Scientist: The target is a DUF2147 domain-containing protein from a Gammaproteobacteria bacterium.

Target sequence: MKKVLALLILVAPQFLFSNYEDSLKGYWHGFGLIVQIKDCEDKICGLIEHMFVEDGEDPKLILDENNKDKNLRTRTLIGSNILYEIDKKPDSKKTFIGKIYNPEEGKSYKSKIRQLDNGNLEIKGCFAVVCRKVGEWLPLNVTINNEGNRVAELAKPLAIF

Starting minibinder: MSDREELAKKSKELLEKRKEGKYSYREVFNLLNMMLVVKPDDPELKKLYAEAVKLMGGKSKPGEQSELAKKIFELAEKFVKEEEKKQ

This is the structural model for those sequences.
Amino acid sequence: MKKVLALLILVAPQFLFSNYEDSLKGYWHGFGLIVQIKDCEDKICGLIEHMFVEDGEDPKLILDENNKDKNLRTRTLIGSNILYEIDKKPDSKKTFIGKIYNPEEGKSYKSKIRQLDNGNLEIKGCFAVVCRKVGEWLPLNVTINNEGNRVAELAKPLAIF
Amino acid sequence: MSDREELAKKSKELLEKRKEGKYSYREVFNLLNMMLVVKPDDPELKKLYAEAVKLMGGKSKPGEQSELAKKIFELAEKFVKEEEKKQ
């Protein structure tokens, strides 16, 4: 009887290691951005790693100039979080809760993030109790080549979680 | 609102912005993303998306971004016309 209880306890931790949050981590294309979703202390965040800009512009010089906090207006958009405070534990529908920042408005909204069966991320923004799909992000492979330059390509959809 | 209805709305909005020179390549490539969501198996969209991702990930040559944007706007015009015929 004691050995059966110990075995059940050991099996339970294996199910808890399904690593649902790993399905979010990696590089994604959405909103004309390369976003890296990663661990940020006890949460998950999405860092703006790169952005598509006009010829002659340098994406590293684009500022968060519409931020409601005047002291944050001089920070670069690259290196700031578009997704943040994402809980590592999803709900029963595999939906993660966090926040999404809109740099054009300088405002953040509650966000619901879910990986779809096709491997894309469904991004919802919420105002009050109403949530609306605002994007569907595609997975990327991002590497550094022998010349030290970024190379990005579409990744295959992630396996079923 | 369905993914197809959202694509039609954003296509019309971006085509209006184009007339006024108020669009960004970021918006254009997001529109391509939305097109691929609506037609995930379309080989032309897959090719254009891979091309766009390659340009975003690395250095582009003069004219590459604008030529790709032109193709995306042409697809947006075609899509809007098709949607208007259904109404």

Colleague: Every structure and outcome here is a computer prediction, not a laboratory measurement.

Scientist: What does N30L+L55M+G58E do to the starting binder, our reference?

Colleague: Predicted affinity is lower. N30, on the binder's helix 2, hydrogen-bonds to the backbone of target F31. Leucine still rests against F31 but has no polar group for that bond, a plausible cause of the drop. In the binder's loop, M55 keeps the contact with target F52, and E58, like the glycine, only grazes target R150.

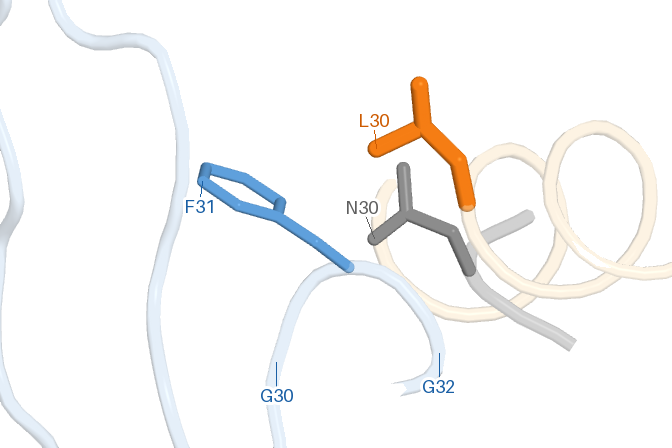
N30L, with the old side chain gray, the new one orange, and target G30, F31 and G32 blue. These views use one predicted model apiece and draw its polar contacts as dashes; the text follows the consensus of the predictions, so the two can differ.

Scientist: What about N33W+Y49W+L55V?

Colleague: Predicted affinity is much lower, and the binder cannot be placed reliably. In the reference, Y49 on helix 3 hydrogen-bonds to target H29 and lies against H29, L138 and L154. Binder N33 skims the same patch, while L55 meets target F52. Two tryptophans may crowd the area around H29, though the shorter V55 could also contribute.

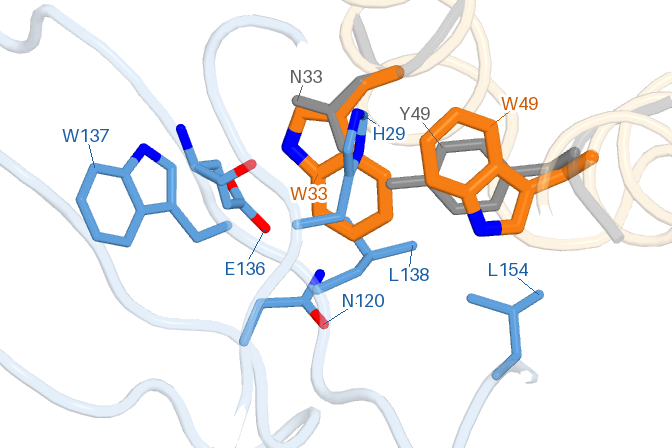
N33W+Y49W laid onto the reference pose, near target H29, E136, L138 and L154.

Scientist: How does D3E+Y25F+S60T fare?

Colleague: It has lower predicted affinity. On helix 1, E3 preserves the salt bridge to target K133. On helix 2, F25 keeps the tyrosine's backbone hydrogen bond with target E54 but shifts from target F52 to V53. Loop position 60 has no lasting contact either way. Binder R26 loses target L33, but contacts form elsewhere, so the cause is unclear.

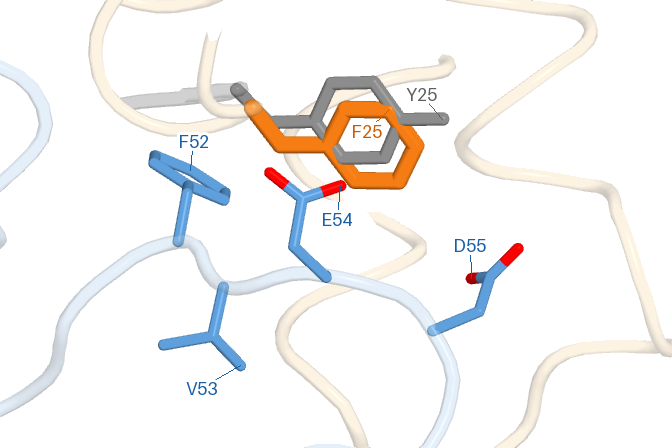
Y25F beside target F52, V53, E54 and D55.

Scientist: And F29M+V37H, both on helix 2?

Colleague: Predicted affinity is lower here too. M29 still touches target F52, and H37 still touches target E136. However, binder Y25 and N30 lose their hydrogen bonds to target E54 and F31, respectively. Despite new contacts elsewhere, the helix may sit less well with a flexible chain replacing a ring and a histidine replacing a compact valine.

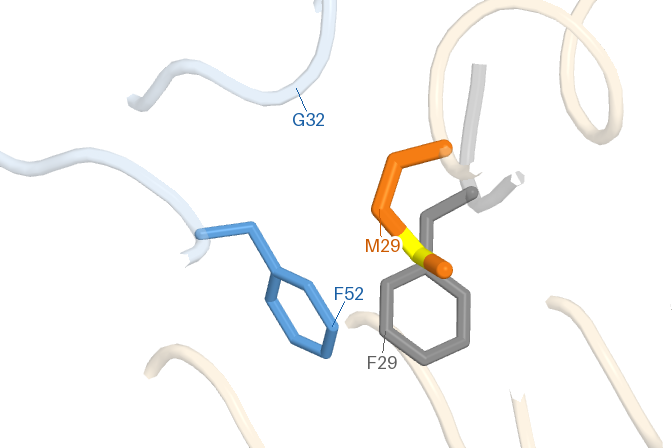
F29M with target G32 and F52.

Scientist: What happens with R26E+N30L?

Colleague: Predicted affinity falls sharply, with no dependable bound arrangement. R26 on helix 2 normally lies along target F31, G32 and L33 and forms a salt bridge with E104. Glutamate would turn that attraction into repulsion, while L30 cannot make the side-chain hydrogen bond to target F31. Both may matter.

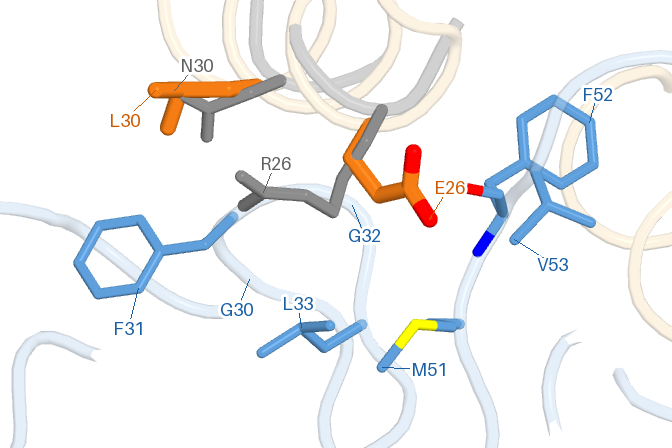
R26E+N30L laid onto the reference pose, near target F31, G32, L33 and F52.

Scientist: Suppose the substitutions are R26L+F29L.

Colleague: Again predicted affinity is much lower, and the binder's position is uncertain. L26 brings no repelling charge, but it cannot pair with target E104. L29 offers target F52 less surface than phenylalanine does. Hydrophobic character alone seems insufficient at this pair of positions.

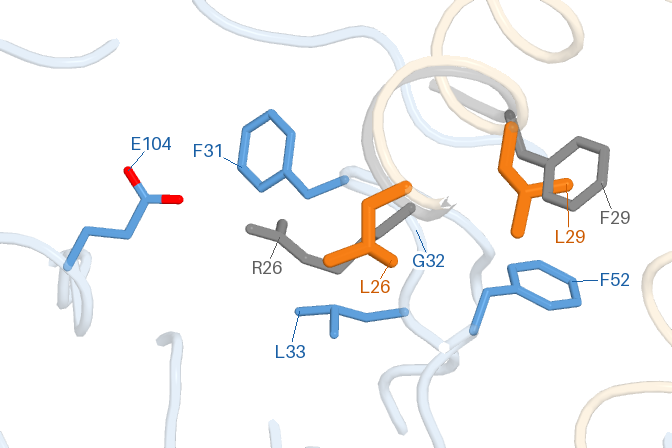
R26L+F29L with target F31, L33, F52 and E104.

Scientist: What comes of V37R+V53L+Q65W?

Colleague: Predicted affinity is far lower, even though R37 adds a salt bridge to target E136. The arginine also approaches positively charged target K133, which may offset the gain. On helix 3, L53 meets target L140, A152 and E153 as valine does, but with more bulk to accommodate. On helix 4, W65 stays against target F52 and loses glutamine's hydrogen bond to target D55. The trial does not separate these effects.

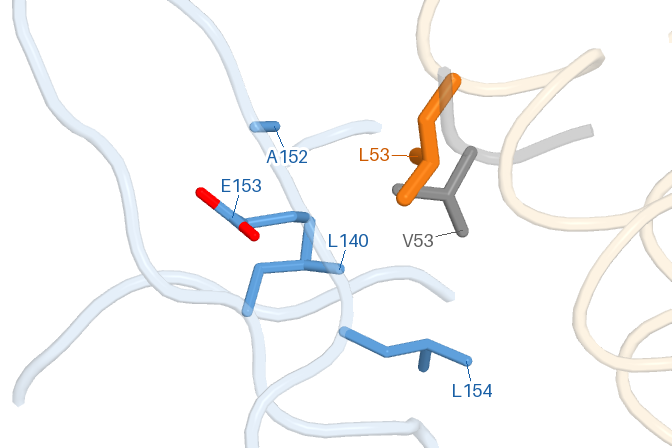
V53L beside target L140, A152, E153 and L154.

Scientist: And V53R+L55V+Q65E?

Colleague: That gives much lower predicted affinity and no trustworthy pose. Arginine would put a long, charged chain where valine fits against target L140 and A152. V55 has less reach toward target F52, and E65 would place a negative charge beside target D55, where glutamine makes a hydrogen bond. Any of these could hurt.

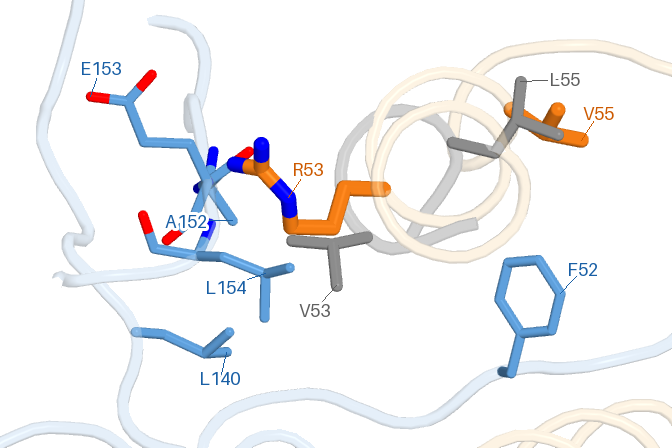
V53R+L55V laid onto the reference pose, near target F52, L140, A152 and E153.

Scientist: How about S24E+L36N+M56L?

Colleague: Predicted affinity is higher, and this variant becomes the reference. In the loop, L56 retains methionine's contacts with target H29, I34 and F52 and its backbone bond to H50, while trading L33 for packing against H50 and M51. Neither E24 nor N36 holds a steady contact, whereas S24 brushes target E54 and L36 rests on target L138.

Elsewhere, binder G63 and S66 gain hydrogen bonds to target D55 as Q65 loses its own, and binder Y25 loses its bond to target E54. A better seated loop may explain the gain, but no single substitution can take the credit.

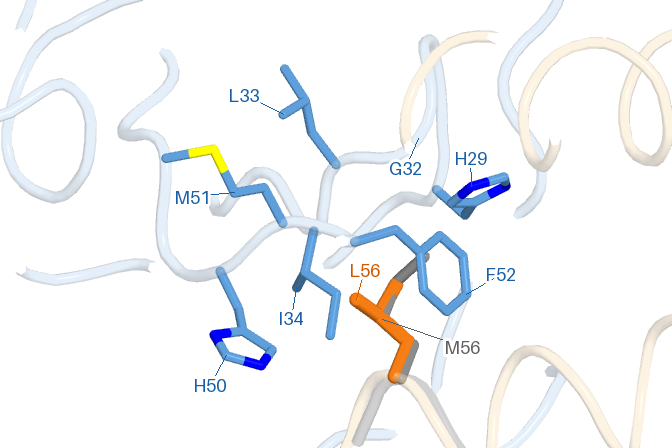
M56L among target H29, I34, H50, M51 and F52.

Scientist: From that reference, what does N33F+Y49E do?

Colleague: It lowers predicted affinity greatly. Position 33 moves from target H29 to E136. E49 still hydrogen-bonds to target H29 and touches L138, and it reaches L158, but the tyrosine's packing against H29 and L154 is gone. This suggests that the hydrogen bond is not enough, and that a charge suits this leucine-rich patch poorly.

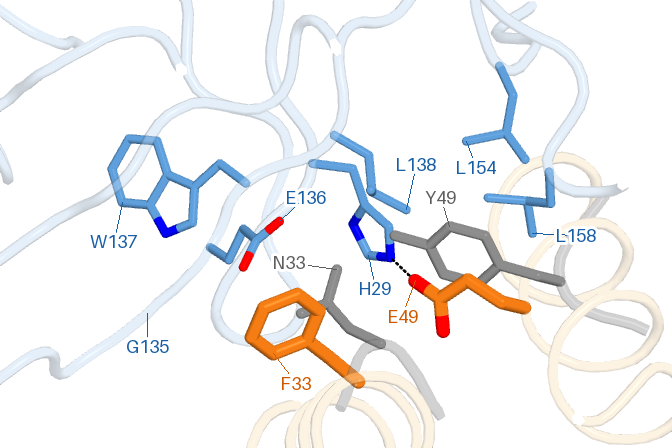
N33F+Y49E with target H29, E136, L138, L154 and L158.

Scientist: What is the result of V53K+S66R?

Colleague: Much lower predicted affinity, without a convincing bound structure. Binder V53 nestles against target L140, A152, E153 and L154, where burying lysine's charge is probably costly. Arginine might seem a good partner for target D55, but it may be too long to reproduce the close hydrogen bond from S66 on helix 4.

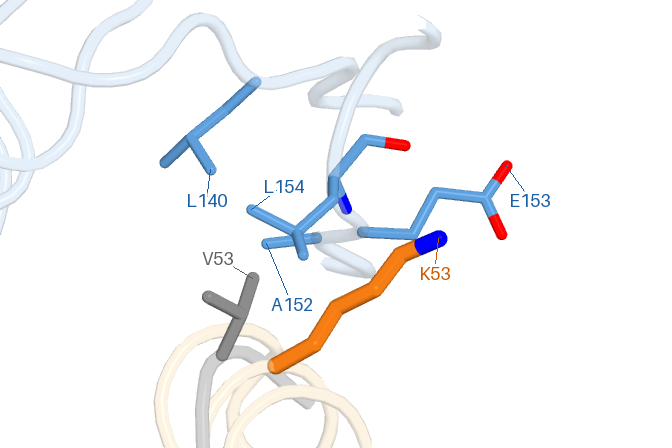
V53K laid onto the reference pose, near target L140, A152, E153 and L154.

Scientist: And Y49M+L56M, which returns position 56 to methionine?

Colleague: Predicted affinity is higher, so both carry forward into the new reference. M49 gives up the hydrogen bond to target H29 and the contact with L138, yet keeps packing against H29 and L154. M56 stays on target I34 but leaves H29 and H50 through F52 for Y27, V142, R150 and A152. That differs from its placement in the starting binder, so its fit appears to depend on its surroundings. Binder R26 also gains a backbone hydrogen bond with target F52. The flexible methionines may together let the interface settle better.

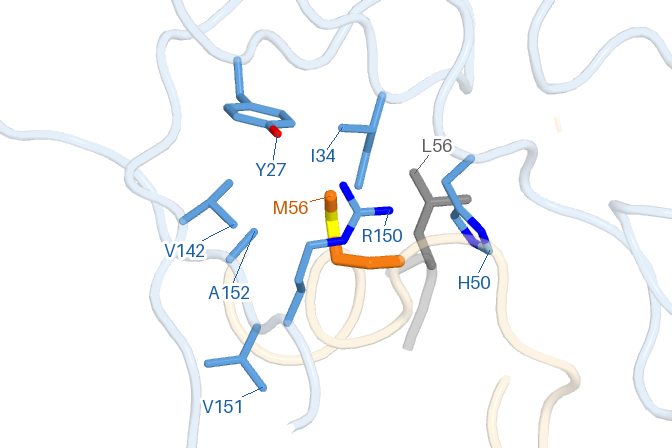
L56M, with the old binder laid onto the new pose, near target Y27, I34, V142, R150 and A152.

Scientist: What does G57S+G63S+E64N give?

Colleague: Predicted affinity is far lower, and the binder adopts a different pose. In the reference, G57 makes backbone hydrogen bonds to target H50 and K60, while G63 and E64 make them to target D55. Now S57 only skims other target residues, including I62, L77 and P103, and S63 and N64 have no stable partner. Glycine allows backbone shapes that serine disfavors, so the loop may no longer bend as it needs to.

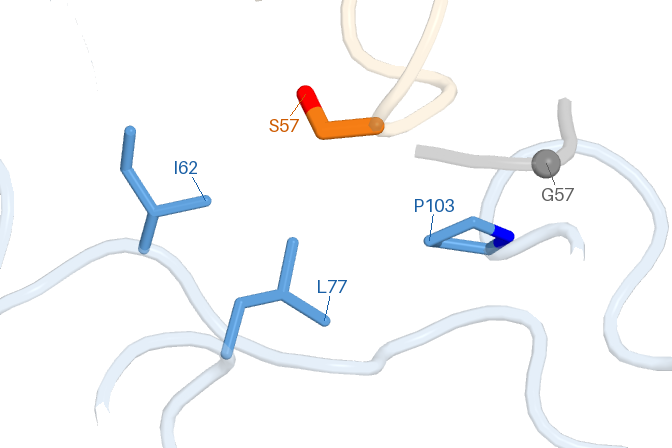
G57S, with the old binder laid onto the new pose, near target I62, L77 and P103.

Scientist: How does N33V+G57S+E64N compare with the reference?

Colleague: Its predicted affinity is much lower, and no reliable pose emerges. In this reference, N33 hydrogen-bonds to target H29 and the backbone of E136, which valine's side chain cannot do. G57S+E64N is shared with the previous trial, casting suspicion on that pair without isolating either substitution.

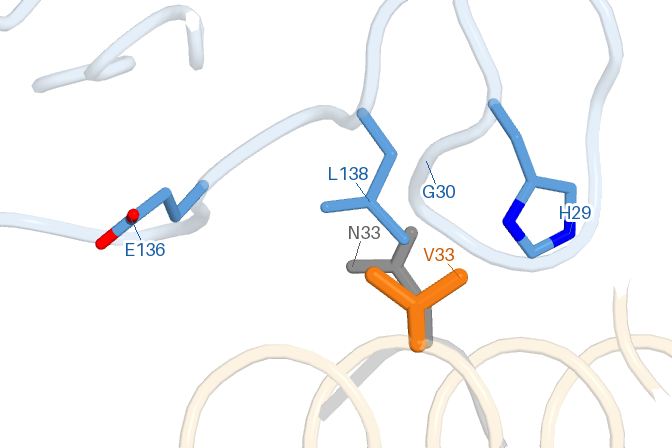
N33V laid onto the reference pose, near target H29, G30, E136 and L138.

Scientist: What about Y25F+N30D+V53I?

Colleague: Predicted affinity is lower, although the substituted positions keep their partners: F25 meets target V53 and E54, D30 bonds to target F31, and I53 meets target H29, L140, A152 and E153. Those contacts do not explain the drop. The cost may be indirect, since binder M56 loses target Y27 and R150, and binder S60 loses its hydrogen bond to target D55.

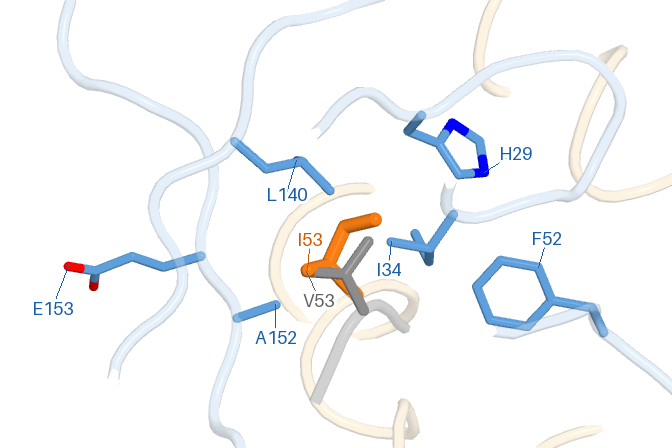
V53I among target H29, L140, A152 and E153.

Scientist: Which design ranks highest overall?

Colleague: The reference from the Y49M+L56M trial. It differs from the start by S24E+L36N+Y49M, with much higher predicted affinity and a confidently modelled interface.

Its sequence: MSDREELAKKSKELLEKRKEGKYEYREVFNLLNMMNVVKPDDPELKKLMAEAVKLMGGKSKPGEQSELAKKIFELAEKFVKEEEKKQ

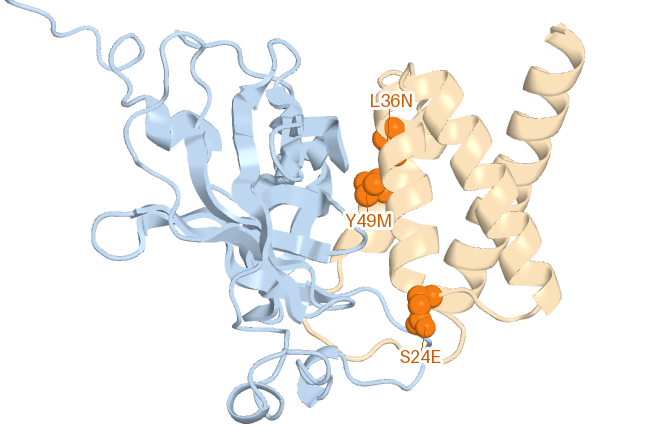
The final complex, with the target pale blue, the binder pale orange, and the S24E+L36N+Y49M side chains as orange spheres.

Scientist: So what does this target want from a binder?

Colleague: The substitutions come in groups, so individual preferences are inferences. On helix 2, the predictions favor arginine at 26 for target E104, aromatic residues at 25 and 29 for target F52 through E54, and asparagines at 30 and 33 to hydrogen-bond with target F31, H29 and E136.

Further along, they favor methionine at 49 against target H29 and L154, a compact valine at 53 against target L140 and A152, and a hydrophobic chain at 56 against target I34, with methionine there in the best design. Glycines at 57 and 63 and serines at 60 and 66 suit a loop and helix start that hydrogen-bond to target H50 and D55.

The predictions disfavor variants that remove the positive charge at 26, add bulk or charge at 53, put tryptophan or glutamate at 49, make 33 hydrophobic, or replace those loop glycines.